# Side-chain swaps in a minibinder against clostridial NusG

This site on NusG, a transcription termination/antitermination protein from Clostridia, presents nonpolar side chains spread over strands, loops and a helix, with charged groups close by. A binder has to cover that uneven surface without stranding polar groups away from water. All structures and effects described here come from computation, and none from experiment.

Target sequence: MEMDTEAKWYVLHTMPGYENVAKENLERVVEKNNITHRVFDIVIPMEDAVEEKNGKKVIVTRKLMPTYLFVKMIYGDDIWHRIVGTRGITGFVGPKGRPLELPDEDIVKMRLEKTEVDITIEIGDQVEILDGALKGQIGSVVEINKEQLTAKVSIEMFGRENFVDVNLDEIRKIN

Starting binder, 79 residues: MSYAQIFLRIAKYADESYIEYYEEDPEEGLKELIAFYEEQIAKMDELLADPEVSEEDKKEVSELRKEFKKRLEELKKKQ

The predicted pose of the binder on its target:
Amino acid sequence: MEMDTEAKWYVLHTMPGYENVAKENLERVVEKNNITHRVFDIVIPMEDAVEEKNGKKVIVTRKLMPTYLFVKMIYGDDIWHRIVGTRGITGFVGPKGRPLELPDEDIVKMRLEKTEVDITIEIGDQVEILDGALKGQIGSVVEINKEQLTAKVSIEMFGRENFVDVNLDEIRKIN
Amino acid sequence: MSYAQIFLRIAKYADESYIEYYEEDPEEGLKELIAFYEEQIAKMDELLADPEVSEEDKKEVSELRKEFKKRLEELKKKQ
Repeated sequence: MEMDTEAKWYVLHTMPGYENVAKENLERVVEKNNITHRVFDIVIPMEDAVEEKNGKKVIVTRKLMPTYLFVKMIYGDDIWHRIVGTRGITGFVGPKGRPLELPDEDIVKMRLEKTEVDITIEIGDQVEILDGALKGQIGSVVEINKEQLTAKVSIEMFGRENFVDVNLDEIRKIN
Repeated sequence: MSYAQIFLRIAKYADESYIEYYEEDPEEGLKELIAFYEEQIAKMDELLADPEVSEEDKKEVSELRKEFKKRLEELKKKQ
């Protein structure tokens, strides 16, 4: 086979300020050309930051890697022209325009894979534990450390209240 | 690899691809290449001010920033 057999992360660069438009256009190109089975995720790297305005702390979302768009896909030369021809995309990042592959470890560090940290979780919220030995258990948040992104959750086990310390990415607020 | 090193690896290659776009469409490409360098320099300034970035990484960021600044100033003369 002349194309890769597994999905990898690649970097596109966009016209500055056009990251959202380029993502939307690329999603449209992927659907129009029936390559949704090869393109799995299109990510604009974002980070949450705390800014202070008038003595109040506000959480804002900003671009971690301006001018770049990250794509998880099964790459092949057969789809190259469709991707770079997308409005707002100027090309692949890589030596002489050949796509640079990023290992999964780098993607995790840059928070490109979806790891939901729900910073809207508050004391008293009902949450589900998503990982570990207590996966699927439901409990109440009794403590939160938003700087460390951790929470203490109260779970009833064996007729008793038990407390577990979890990372915020290990729990989900129940609607 | 540290976040600063990942950024540097990407930014070094992005320069080549972006210049190619400028050569194909000089009027629009000049404006966008200038904006590209300005955004990259701003991100490098953030990295240089970040106490969690190692001094070795800051040295490499500073070297790339100097090169991008030089290229940005040359491009602005063409406006």

At the start, the binder's first helix lies against target residues including M65, Y68, F70 and M110, while its second helix meets target P16 and the stretch from L64 to Y68. Each round alters the best design so far. Residues belong to the binder unless marked as the target's.

## Y to I at position 3

Y3, in the first helix, hydrogen-bonds to the backbone of target L64 and rests against target L64, M65 and M110. With isoleucine here, the design is far more likely to bind, by the model, and the swap is carried forward.

I3 touches target L64, K109, M110 and E113. I6 also gains target M65, and F36 gains target H13. A compact, branched side chain probably lets the helix seat better, outweighing the lost hydrogen bond.

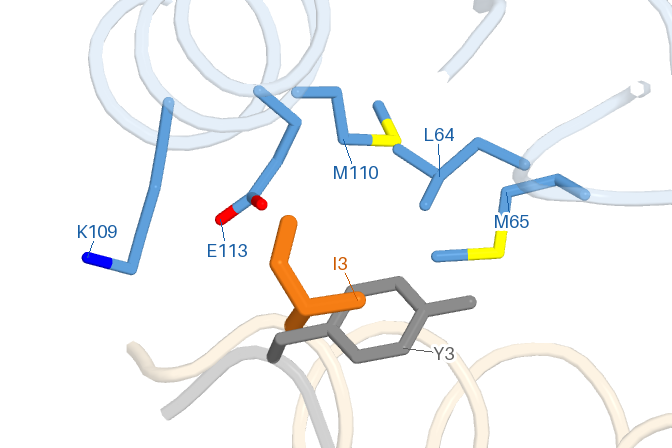
Y (gray) to I (orange) at position 3, with target L64, M65, K109, M110 and E113 in blue. Only one of the repeated predictions is pictured each time, with dashes for its possible hydrogen bonds; the discussion ignores those that don't recur across predictions.

## Y to F at position 13

Y13, further along the first helix, lies against target loop residues G94 and P95. Removing its hydroxyl leaves the design less likely to bind in the model.

The binder takes a different pose, with F13 against target L100 through P103. The less polar ring may favor this patch at a cost to the overall fit.

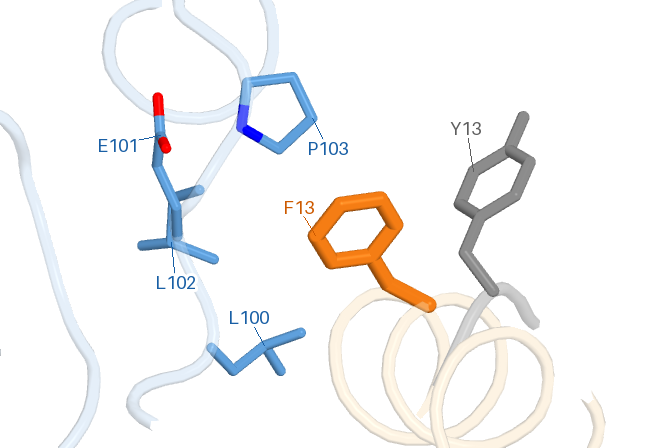
Y to F at position 13 near target L100 through P103, with the old binder laid onto the new pose.

## K to M at position 43

K43, in the second helix, forms a salt bridge with target E47, hydrogen-bonds to the backbone of target L64 and touches target P66. The model finds the methionine version far less likely to bind.

M43 contacts target M65 and P66 but cannot replace lysine's polar bonds, which probably explains the drop. Q40 also loses its hydrogen bond to the backbone of target P66.

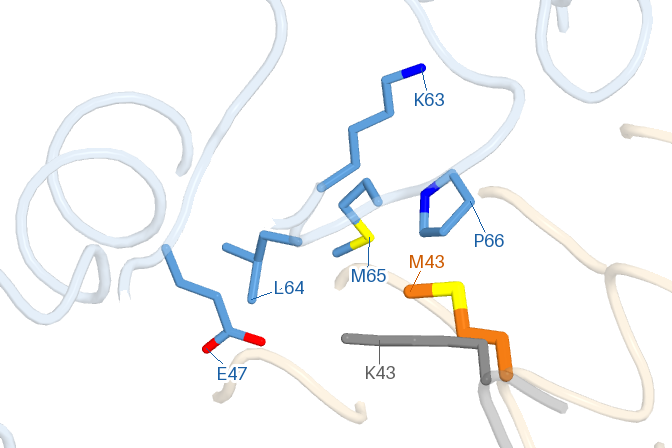
K to M at position 43, with target E47 and K63 through P66.

## A to K at position 14 and E to R at position 39

A14, in the first helix, touches target Y68 and hydrogen-bonds through its backbone to target H13. E39, in the second, rests on target T67. Together, the swaps make predicted binding far less likely.

K14 finds no stable partner, R39 touches target P16, and S17 loses its hydrogen bond to target H13. Lysine may be too long for alanine's place, but the charge reversal at position 39 could also be responsible.

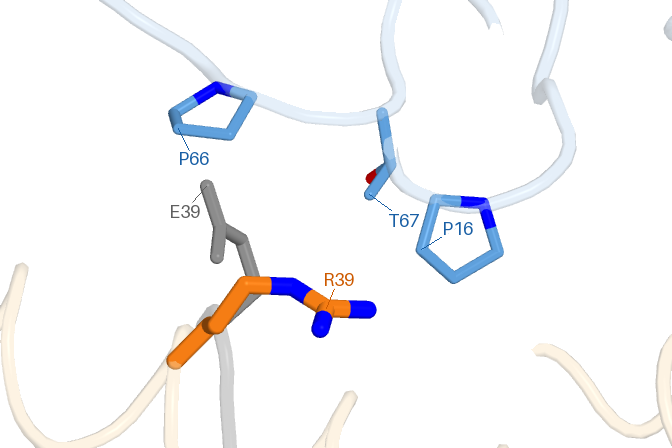
E to R at position 39, with target P16, P66 and T67.

## A to L at position 11 and Y to W at position 13

This round enlarges two first-helix residues: A11, which grazes target Y68, and Y13, which meets target G94 and P95. By the model, the result is far less likely to bind.

L11 still only brushes target Y68, while W13 lies on target L100 through P103 in a different pose. The resemblance to F13 suggests that these rings draw the helix out of place, although leucine's share is unknown.

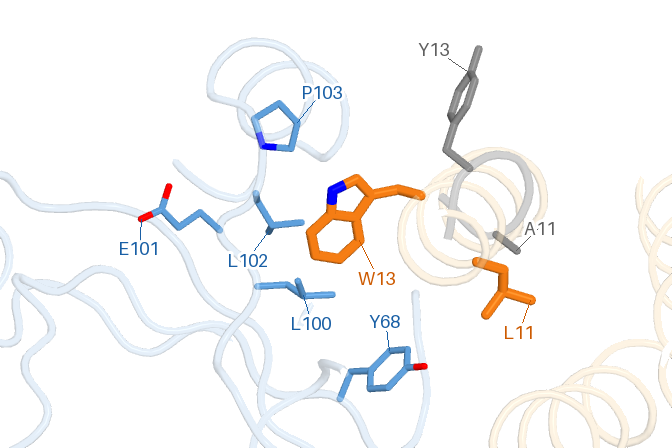
Y to W at position 13 and A to L at position 11 near target Y68 and L100 through P103, with the old binder overlaid on the new pose.

## Y to I at position 13 and E to Q at position 46

Y13 contacts target G94 and P95. E46, in the second helix, pairs with target R62 but also sits near the like charge of target E47. The new design is more likely to bind, according to the model, and both swaps are kept.

I13 rests on target L100, and R9 leaves that residue for a salt bridge with target D106. Q46 has no lasting contact, while S17 loses its bond to target H13 and Y18 leaves target P16. Isoleucine may suit the target's leucine better than a ring does, and glutamine may relieve repulsion, but this round cannot separate the two.

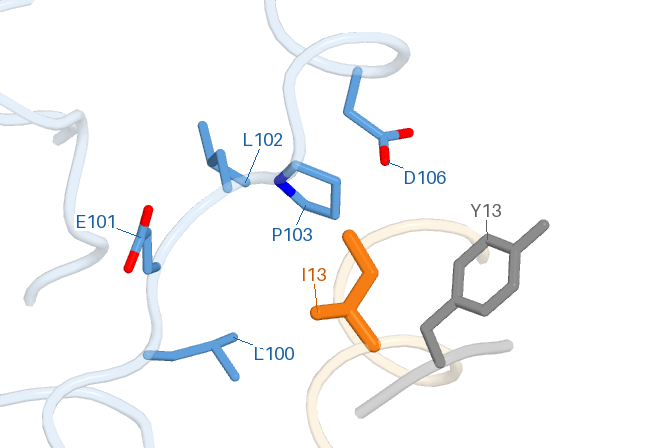
Y to I at position 13 near target L100 through P103 and D106, with the old binder overlaid on the new pose.

## Y to M at position 18

In the best design so far, Y18 of the first helix has no consistent target contact. Methionine leaves the design about as likely to bind in the model and is not adopted.

M18 reaches target H13, but the salt bridge from R9 to target D106 disappears. The gain and loss may cancel.

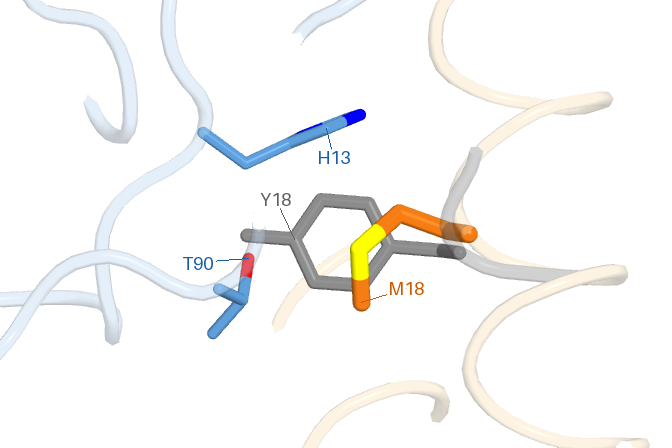
Y to M at position 18 near target H13 and T90, with the old binder overlaid on the new pose.

## I to L at position 6 and E to D at position 32

I6, in the first helix, sits against target M65 and M110, whereas E32, in the second, has no regular partner. These chemically conservative swaps make the design far less likely to bind, by the model.

L6 retains both methionine contacts, and D32 hydrogen-bonds to the backbone of target K96. The pose shifts, and I10 trades target Y68 for target L102. The new bond apparently cannot make up for altered packing, though either swap could drive the movement.

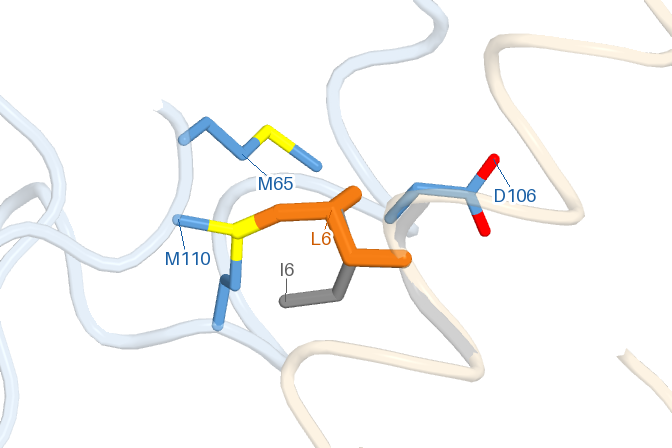
I to L at position 6 near target M65, D106 and M110, with the old binder overlaid on the new pose.

## A to P at position 4

A4 lies early in the first helix and makes no sustained contact with the target. With proline, modelled binding becomes far less likely.

P4 makes none either, yet the pose shifts. Proline restricts the backbone and lacks an amide hydrogen, so it may distort the turn that carries I3 and I6.

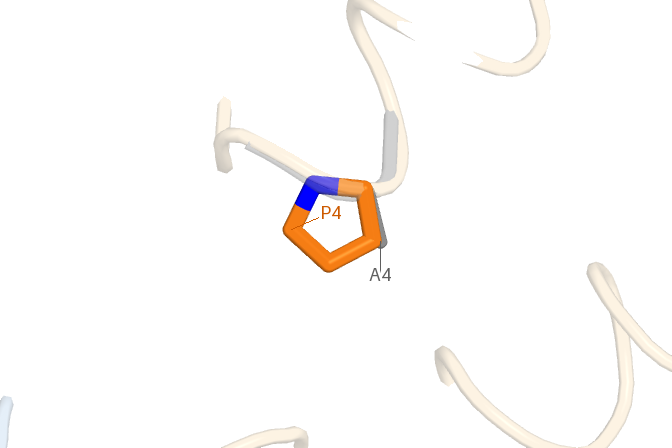
A to P at position 4, with the old binder overlaid on the new pose and no target residue near enough to draw.

## L to M at position 8 and Q to H at position 40

L8, in the first helix, has no stable target partner, and Q40, in the second, now only skims target Y68. The model rates the doubly swapped design far less likely to bind.

H40 hydrogen-bonds to target Y68, M8 stays unengaged, and the binder shifts. Accommodating the histidine ring may cost more than its bond returns, although an effect of M8 on the fold cannot be excluded.

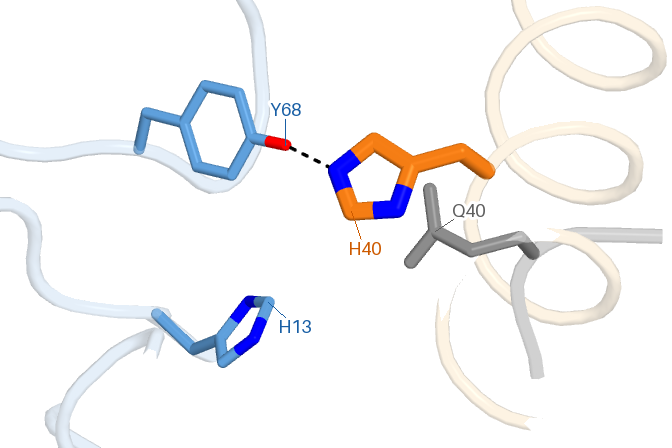
Q to H at position 40, with target H13 and Y68.

## S to Q at position 17

S17, in the first helix, lightly brushes target P95. Lengthening it to glutamine gives a design predicted to be less likely to bind.

Q17 lies against target P95 and L100. Contact increases, but placing a polar amide on nonpolar groups may cost it favorable bonds to water.

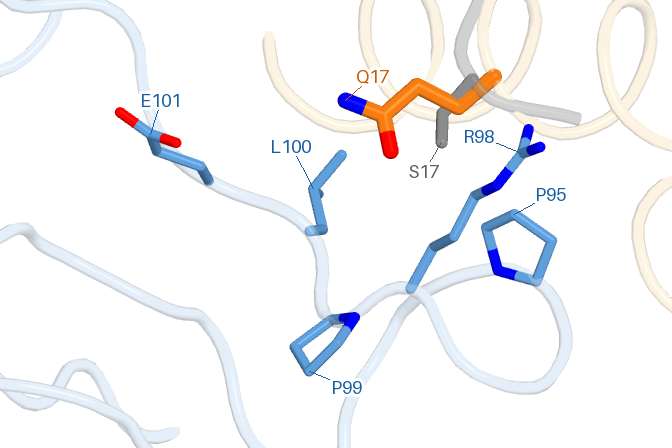
S to Q at position 17, with target P95 and R98 through E101.

## I to F at position 6

This round changes only I6, which contacts target M65 and M110. By the model, phenylalanine makes binding far less likely.

In a shifted pose, F6 touches target M65, Y68 and F70, and I10 loses both of those aromatic partners. The larger ring appears to displace a neighbor that already covers this patch.

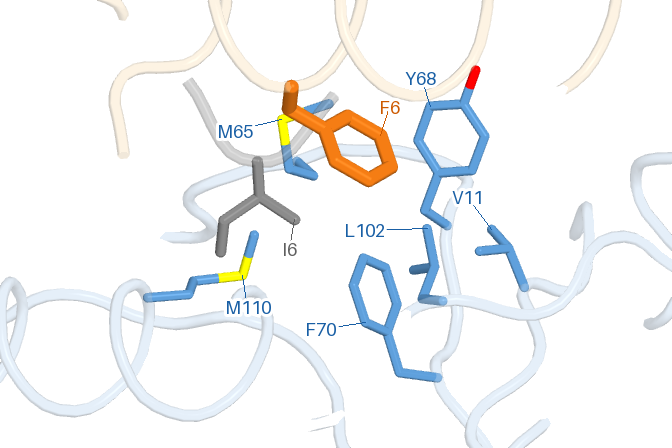
I to F at position 6 near target M65, Y68, F70 and M110, with the old binder overlaid on the new pose.

## E to W at position 24

E24, late in the first helix, does not regularly meet the target. The tryptophan version is computed to be less likely to bind.

W24 also lacks a partner, while S17 gains contact with target H13. The contacts do not explain the decline.

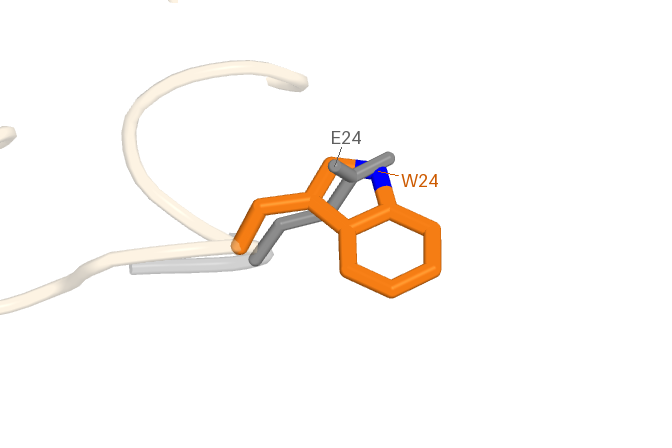
E to W at position 24, with the old binder overlaid on the new pose and no target residue near enough to draw.

## M to S at position 1 and A to N at position 14

M1, in the opening loop, grazes target K109, and A14 now rests on target V93. With both swaps, the design is far less likely to bind in the model.

S1 holds no contact, N14 only skims target V93, G94 and L100, and the pose shifts. As with lysine earlier, a larger polar residue may fit position 14 poorly, but neither is tested alone.

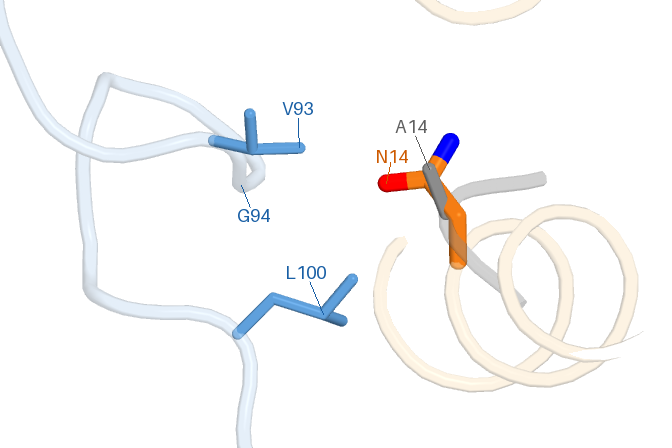
A to N at position 14, with target V93, G94 and L100.

## E to D at position 20

E20, in the first helix, has no persistent target contact. Shortening it leaves the modelled likelihood of binding essentially unchanged, and glutamate stays.

D20 is likewise unengaged and keeps the charge. R9 loses its salt bridge with target D106, which suggests that this bridge contributes little.

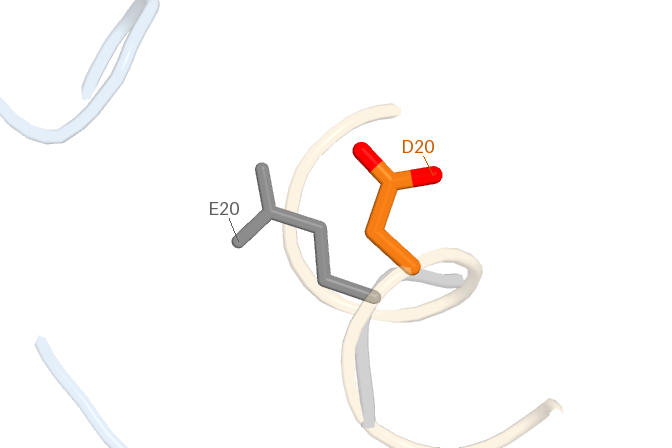
E to D at position 20, with the old binder overlaid on the new pose and no target residue near enough to draw.

## I to Y at position 3

I3 now rests on target L64, and this swap restores the starting residue. The model judges the design less likely to bind, so isoleucine stays.

Y3 hydrogen-bonds to target K63 and, through its backbone, to target E47, while touching target K63 and M65. As in the first round, compact nonpolar packing seems to matter more here than added hydrogen bonds.

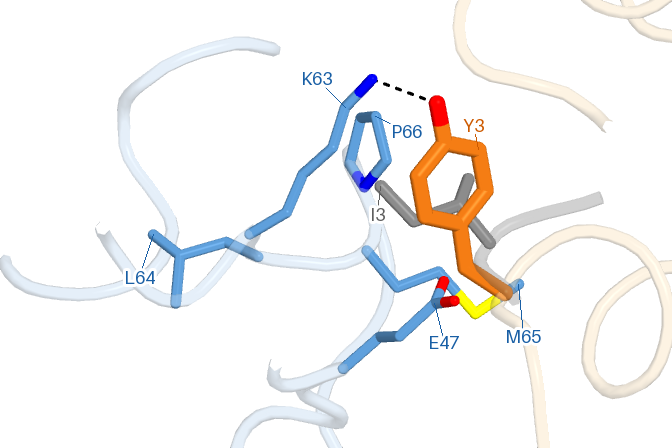
I to Y at position 3, with target E47 and K63 through P66.

## The resulting design and what the target favors

The best design overall comes from the sixth round and carries Y to I at position 3, Y to I at position 13 and E to Q at position 46. By the model, it is far more likely to bind than the starting design, and its interface is predicted with confidence.

Final sequence: MSIAQIFLRIAKIADESYIEYYEEDPEEGLKELIAFYEEQIAKMDQLLADPEVSEEDKKEVSELRKEFKKRLEELKKKQ

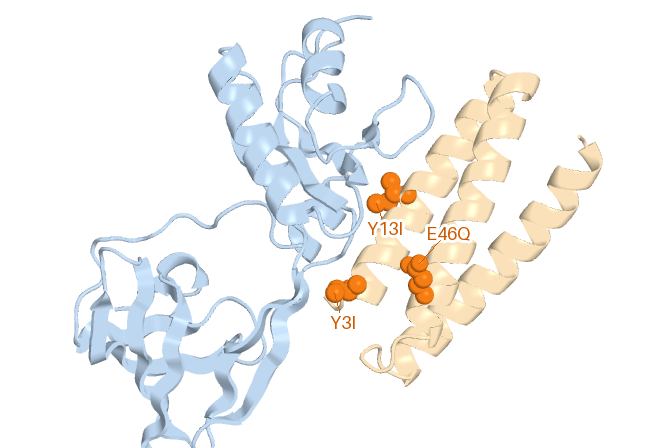
The whole final complex, with the target pale blue, the binder pale orange and the side chains that differ from the start as orange spheres.

The predictions favor a mostly nonpolar face on the first helix. I3 meets target L64, I6 meets target M65 and M110, F7 also rests on target M65, and I10 covers target Y68 and F70. Further along, I13 lies on target L100 and A14 on target V93. R9 adds a salt bridge with target D106 that appears dispensable.

Isoleucine is favored over tyrosine at position 3 and over phenylalanine at position 6, and lysine is favored over methionine at position 43, at least in the earlier pose. Support for isoleucine at 13, small alanine at 14 and neutral glutamine at 46 is less direct, because it comes from paired swaps. The predictions argue against the aromatic rings tried at positions 3, 6 and 13, proline at 4, glutamine at 17 and tryptophan at 24. More generally, they disfavor gaining a contact or hydrogen bond at the price of unseating the first helix's nonpolar face.